Engineer: The target is an RHS repeat domain-containing protein from Pasteurellaceae: MQNSDNPTACTTLCTAPDGTTTEFIRNQYGLLTEVKSTVGQRQQLEQFHYDPQHRLTEALDSEQRRIQLGYDDKDRLSRFTNGRGYQWQYGYNAQHKLSRINRPN

The starting design is a 70-residue minibinder: GLRPRLILAMQEGDTLTVATIYEDEDGDYDPELVTMPADSPEARRYYAGEYDPDGVYIPVNEDARRRLRR

Predicted structure:
Amino acid sequence: MQNSDNPTACTTLCTAPDGTTTEFIRNQYGLLTEVKSTVGQRQQLEQFHYDPQHRLTEALDSEQRRIQLGYDDKDRLSRFTNGRGYQWQYGYNAQHKLSRINRPN
Amino acid sequence: GLRPRLILAMQEGDTLTVATIYEDEDGDYDPELVTMPADSPEARRYYAGEYDPDGVYIPVNEDARRRLRR
């Protein structure tokens, strides 16, 4: 398999004009599991976790702030929780359109 | 912050839902959801990765995964 090394282009390793490098690490299923960024001697790590159905359920940013994601029976996002514990909830109608948003406010 | 920006694709029938997760001005993560017809030109741009050149497109369900595979 050949991939273009272009334009959306950060598939494995990208170097920005300012010298920042970013490495995108994927598992055997092609799912992104880590992003490592190096700026000078500083390194930042972001992590992504999936359930057995290969759905993203959790991400940790470089400062350990967490998001958590839950899905309905049609694999559509139904719950999102940010690092402060604030939760959004989503519902969908019979035409599969977003029909309800419960925001944490 | 999260790098890259996460863009979740969720397709059910003829409808694509895209959730974009971004950091707000307070440093908290907010999801933004948009729905569109799955065969629209905009949906094709999402599946082609043209929505955000630095974004990571995550197909959440099997229909979306089939659309994103090469």

How does it sit?

Analyst: Every structure and effect on binding here comes from computation, not experiment. The binder lays its strands across the target's. Binder Ile21, Pro31 and Leu33 cover a hydrophobic patch that includes target Phe80, Trp88 and Tyr90, while binder Tyr29 hydrogen-bonds to target Asp61 and Asn82. This design is our parent sequence.

Engineer: Binder Pro31 rests against target Phe80 and Trp88. What does Pro31 to Ser do?

Analyst: It is predicted to weaken binding. Serine hydrogen-bonds to target Tyr90, which probably cannot repay the lost aromatic packing.

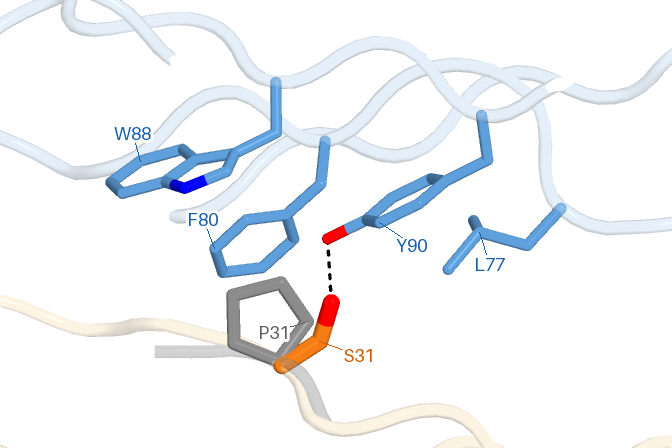
Pro31 to Ser, with the old side chain gray, the new one orange, and target Leu77, Phe80, Trp88 and Tyr90 blue. Throughout, dashed lines are the polar contacts of just the one model drawn; the description keeps to bonds found in a majority of the models.

Engineer: And Ile21 to Arg with Leu33 to Phe? Ile21 touches target Ile67 and Phe80; Leu33 touches target Leu77, Tyr90 and Leu98.

Analyst: This mutant is predicted to bind far more weakly, and its placement is uncertain. Burying a charge may be costly, but either edit could contribute.

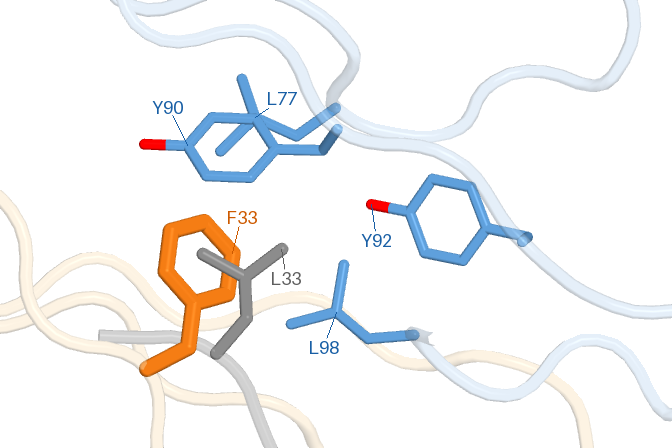
Leu33 to Phe beside target Leu77, Tyr90, Tyr92 and Leu98.

Engineer: What about Leu6 to Ala with Arg70 to Tyr? Leu6 meets target Phe48, and Arg70 has no lasting partner.

Analyst: Predicted binding is about the same. Neither new residue holds the target, but binder Ile58 picks up target Phe48, perhaps compensating.

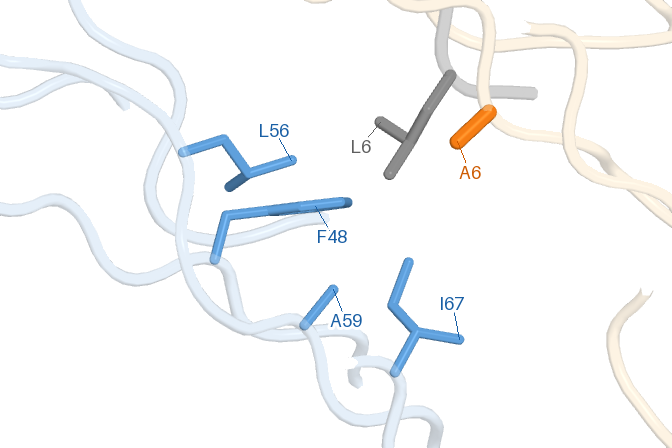
Leu6 to Ala near target Phe48 and Leu56.

Engineer: How does Pro31 to Tyr fare against target Phe80 and Trp88?

Analyst: It is predicted to diminish binding greatly. No reliable pose emerges; the large ring probably cannot fit where proline does.

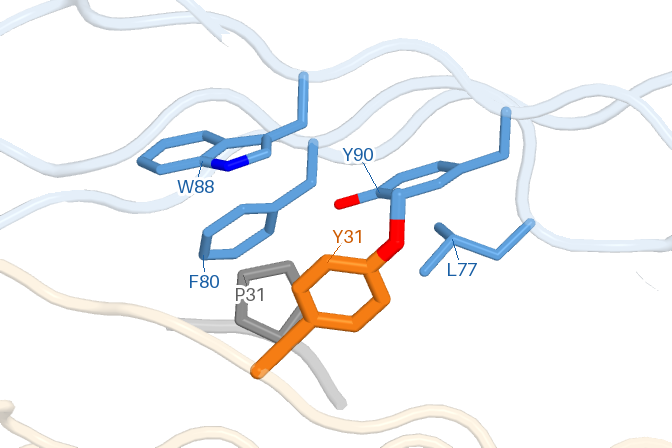
Pro31 to Tyr with target Phe80, Trp88 and Tyr90.

Engineer: Take Leu2 to Phe with binder Arg65 to Lys. The leucine contacts target Glu46, Phe48 and Asp61; the arginine grazes target Gln53 and His54.

Analyst: The predicted effect is neutral. Phenylalanine adds target Ala59, Leu60 and Ile67, and lysine hydrogen-bonds to the target's His54 backbone. Packing lost at binder Pro4 and Thr35 may offset that.

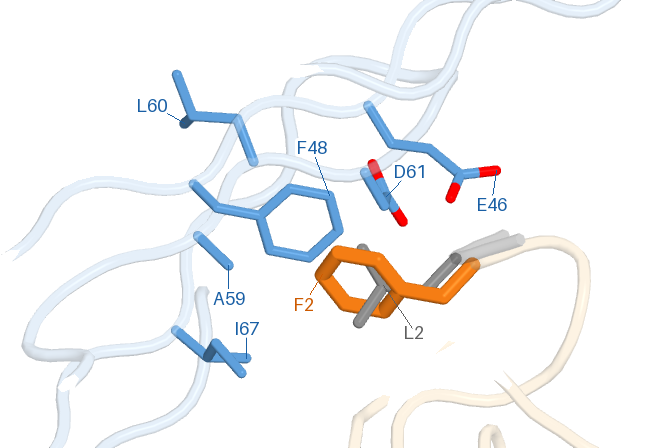
Leu2 to Phe among target Glu46, Phe48, Asp61 and Ile67.

Engineer: Binder Thr15 touches target His96 and hydrogen-bonds to the target's Gln95 backbone. What of Thr15 to Ser?

Analyst: Little change in binding is expected. Serine keeps the His96 contact without the hydrogen bond, which seems dispensable.

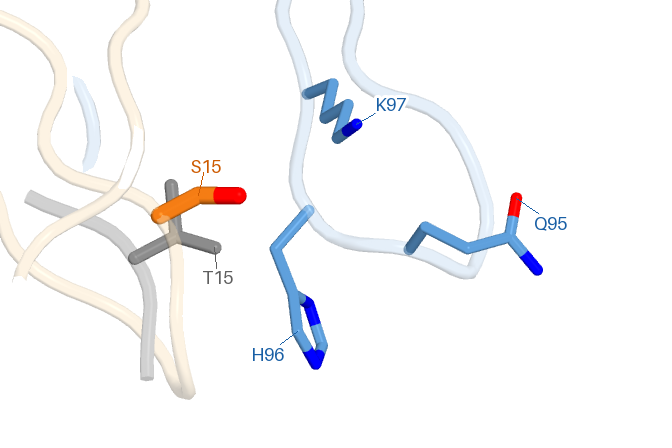
Thr15 to Ser beside target Gln95 and His96.

Engineer: And Asp28 to Asn, where the aspartate forms a salt bridge with target Arg84?

Analyst: Predicted binding holds level. Asparagine hydrogen-bonds to the same arginine, so a neutral polar partner apparently suffices.

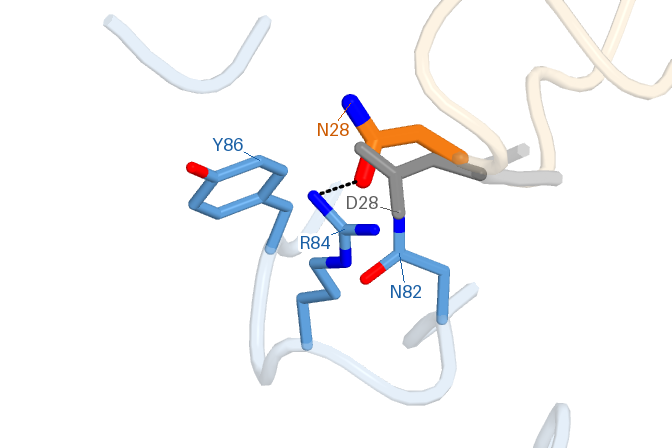
Asp28 to Asn near target Asn82, Arg84 and Tyr86.

Engineer: Binder Arg3 hydrogen-bonds through its backbone to target Glu46. What does Arg3 to His do?

Analyst: It is expected neither to help nor to hurt. The bond survives, presumably because it needs no particular side chain.

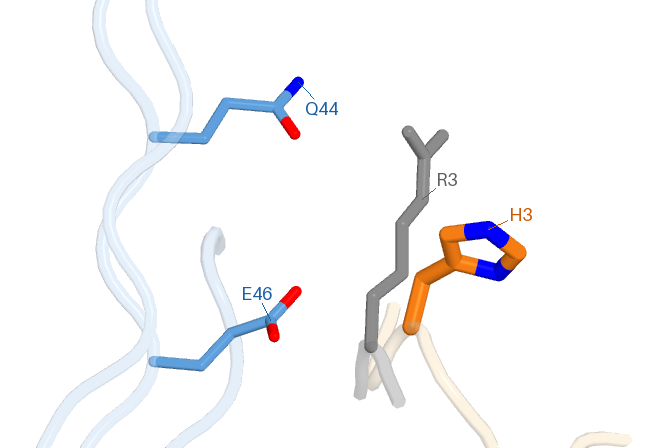
Arg3 to His with target Gln44 and Glu46.

Engineer: What about Ile58 to Phe with binder Arg65 to Trp? The isoleucine lies against target Leu56, and the arginine brushes target Gln53 and His54.

Analyst: This mutant is predicted to bind much like the parent sequence. Phenylalanine adds target Leu32, Phe48 and Tyr50, while tryptophan finds no stable partner. The extra packing brings no evident net benefit.

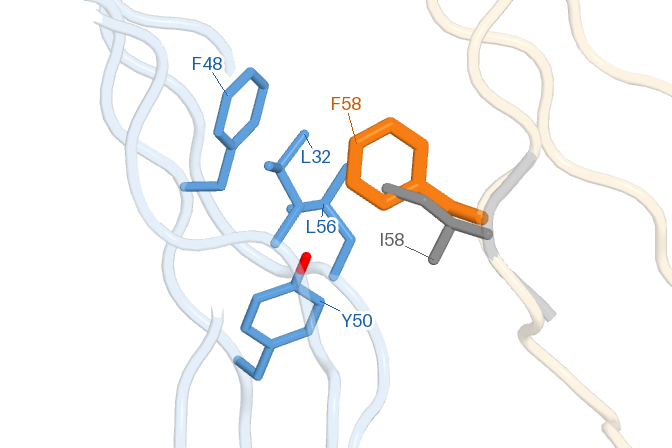
Ile58 to Phe among target Leu32, Phe48, Tyr50 and Leu56.

Engineer: And Arg70 to Ala, at the binder's unengaged end?

Analyst: Predicted binding is essentially unchanged. Alanine stays clear of the target too.

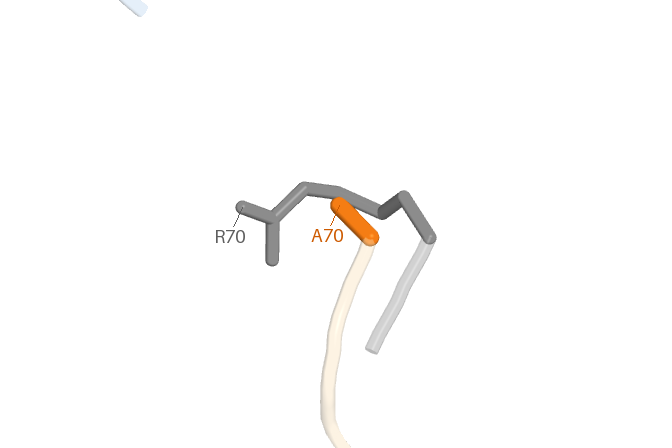
Arg70 to Ala, with the old binder overlaid on the new pose and no target residue close enough to draw.

Engineer: Consider Leu33 to Glu with Pro53 to Lys. Leu33 contacts target Leu77, Tyr90 and Leu98; Pro53 has no regular partner.

Analyst: The predicted effect is about nil. The binder shifts, and glutamate hydrogen-bonds to target Tyr90, touches Ile101 and forms a salt bridge with Arg103, possibly balancing lost packing. The lysine stays free.

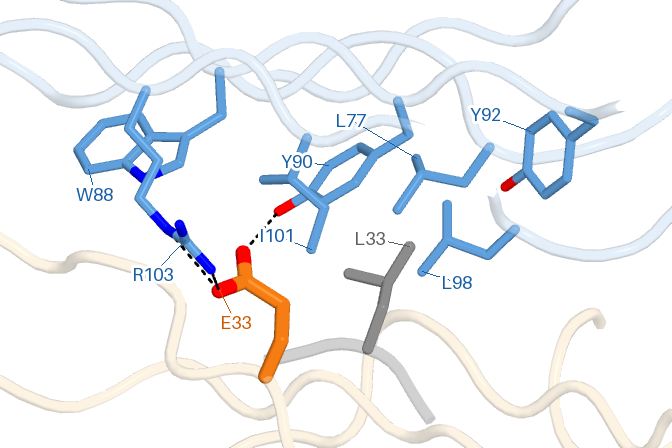
Leu33 to Glu near target Tyr90, Ile101 and Arg103.

Engineer: From that same leucine and the free terminal arginine, what about Leu33 to Phe with Arg70 to His?

Analyst: The pair is expected to hurt. Histidine makes no lasting contact. Phenylalanine keeps leucine's partners, but binder Pro31 loses target Trp88 and binder Tyr29 loses its bond to target Asn82. Bulk may disturb the strand, though the edits are not separated.

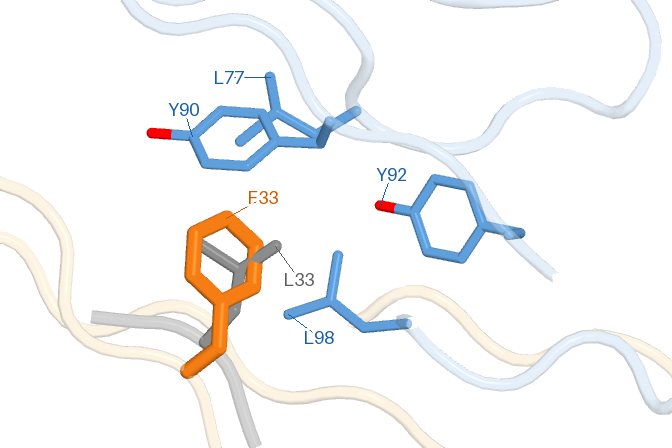
Leu33 to Phe against target Leu77, Tyr90 and Leu98.

Engineer: And Leu33 to Tyr alone, on the same patch?

Analyst: It is predicted to weaken binding. Tyrosine hydrogen-bonds to target Tyr90 and touches Ile101, but leaves Leu77 and Leu98. Binder Tyr29 again loses target Asn82, suggesting that a ring at 33 unsettles its neighbours.

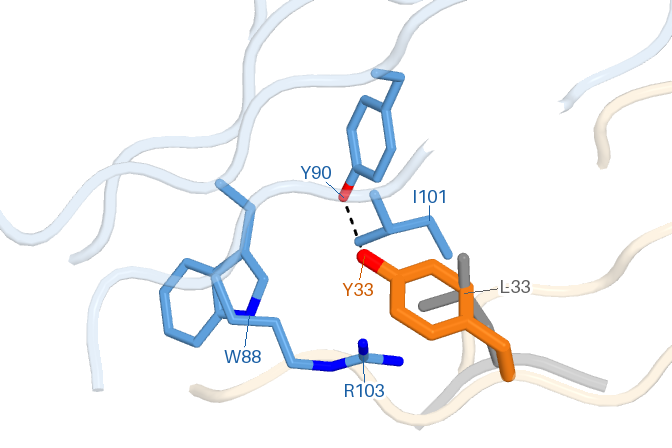
Leu33 to Tyr, with the old binder overlaid on the new pose, near target Trp88, Tyr90, Ile101 and Arg103.

Engineer: What does binder Arg65 to Asn do, given the arginine's light touch on target Gln53 and His54?

Analyst: No real change in binding is predicted. Asparagine gives up that touch, which probably contributes little.

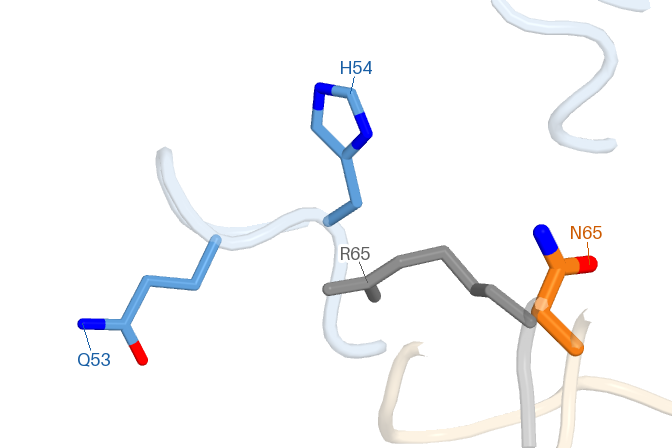
Binder Arg65 to Asn near target Gln53 and His54.

Engineer: And Pro31 to Val, where proline meets target Phe80 and Trp88?

Analyst: It is predicted to bind about equally well. Valine retains Phe80, so a compact nonpolar side chain seems adequate.

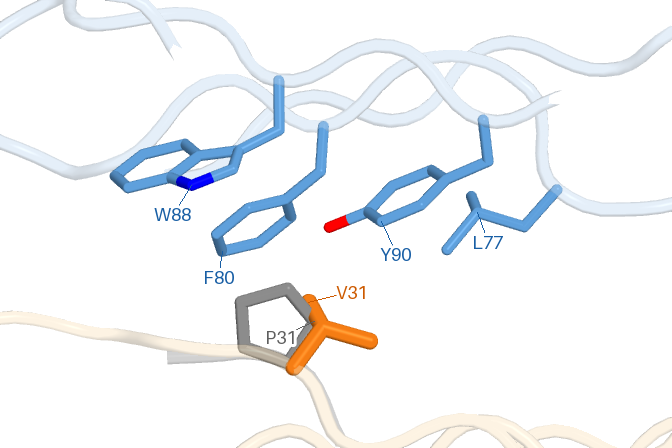
Pro31 to Val beside target Phe80 and Trp88.

Engineer: How about Leu33 to Val, where leucine meets target Leu77, Tyr90 and Leu98?

Analyst: It is predicted to strengthen binding greatly, and this mutant becomes the parent sequence. Valine keeps Tyr90 and Leu98, binder Met10 gains target Tyr71 and Asp75, and binder Thr17 gains target Tyr92, although binder Pro4 and Val56 lose packing. A shorter side chain well suited to strands may let this region settle closer.

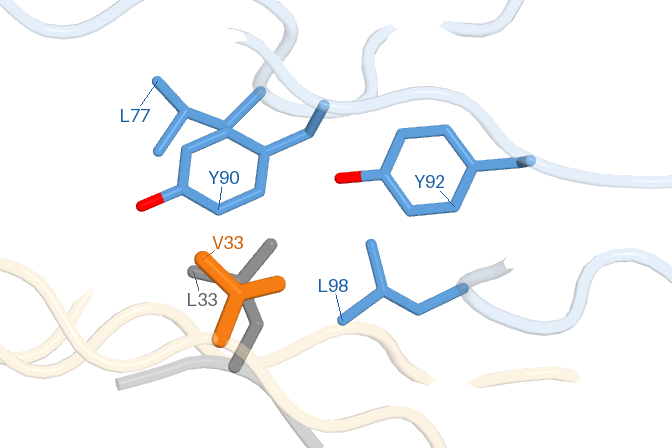
Leu33 to Val with target Leu77, Tyr90, Tyr92 and Leu98.

Engineer: Binder Leu8 now only skims target Leu56, Leu69 and Tyr71. What of Leu8 to Arg?

Analyst: The predicted effect is negative. Arginine lies against target Tyr71 and forms a salt bridge with Asp75, but the binder shifts and its Met10 loses Tyr71. The rearrangement may cost more than the charge pair supplies.

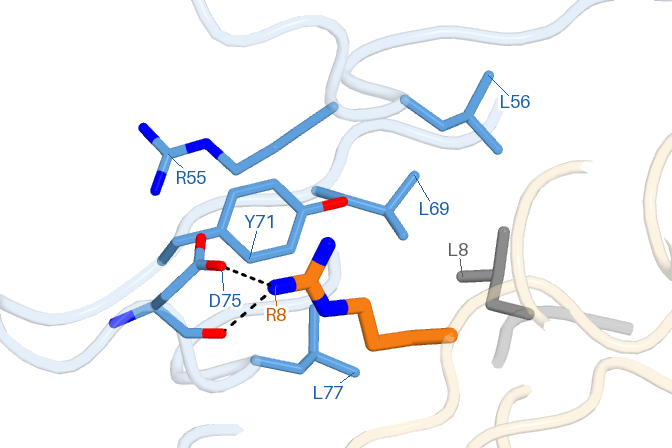
Leu8 to Arg near target Leu56, Leu69, Tyr71 and Asp75.

Engineer: And Gly55 to Ala, at a loop position with no stable target contact?

Analyst: It is predicted to boost binding and joins the parent sequence. Alanine has no partner either, but binder Leu6 and Tyr29 gain target Leu45, and binder Arg5 hydrogen-bonds to the target's Gln43 backbone. Binder Arg3 also leaves the like charge of target Arg65. The effect seems indirect, perhaps through a stiffer loop.

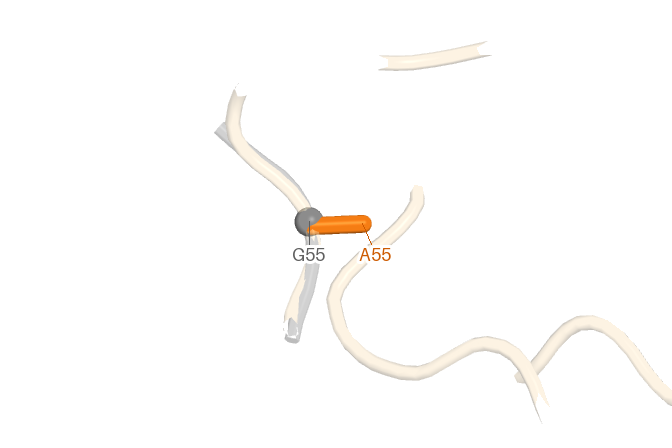
Gly55 to Ala, with no target residue close enough to draw.

Engineer: What about Ala9 to Leu with Glu25 to Asp? Neither old residue steadily touches the target.

Analyst: This mutant is predicted to bind more tightly, and both edits are kept. Neither new residue engages the target. Binder Ile58 trades target Phe48 for Leu32, and binder Arg5 and Leu6 each lose a contact. That does not explain the gain, and neither edit can be credited alone.

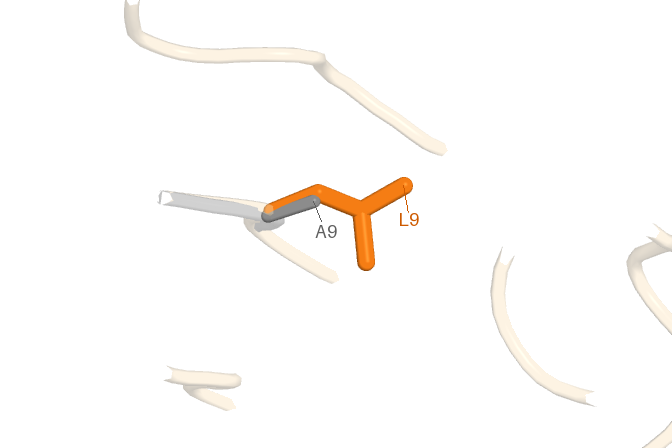
Ala9 to Leu, with no target residue near enough to show.

Engineer: Which design comes out best overall?

Analyst: The one carrying Leu33 to Val, Gly55 to Ala, Ala9 to Leu and Glu25 to Asp. It is predicted to bind far more tightly than the start, with a confidently modelled interface: GLRPRLILLMQEGDTLTVATIYEDDDGDYDPEVVTMPADSPEARRYYAGEYDPDAVYIPVNEDARRRLRR

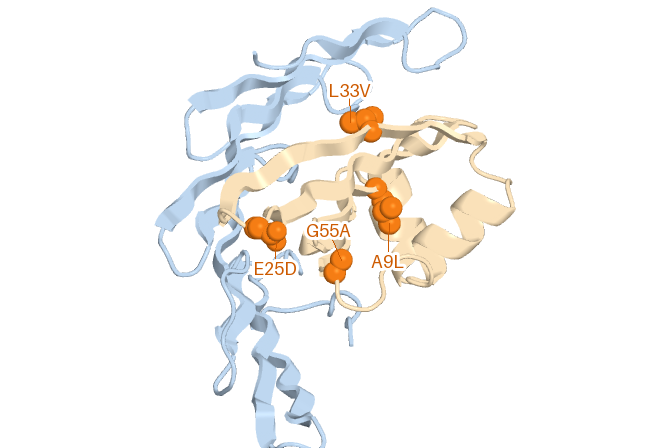
The final complex, with the target pale blue, the binder pale orange and side chains that differ from the start as orange spheres.

Engineer: What does this target want from a binder?

Analyst: The predictions favor compact nonpolar side chains on its aromatic patch: proline or valine at binder position 31 against target Phe80, and valine at 33 against target Tyr90 and Leu98. In the best design, binder Ile21 also covers target Phe80, and binder Met10 reaches target Tyr71 and Leu77. Binder Tyr29 hydrogen-bonds to target Asp61 and Asn82, and either aspartate or asparagine at binder position 28 suits target Arg84. Away from direct contact, the predictions favor binder Ala55, and Leu9 together with Asp25.

They disfavor aromatic rings at binder positions 31 and 33, serine at 31, arginine at 8 and possibly arginine at 21. A new hydrogen bond or salt bridge is not expected to help here when it comes at the expense of existing packing.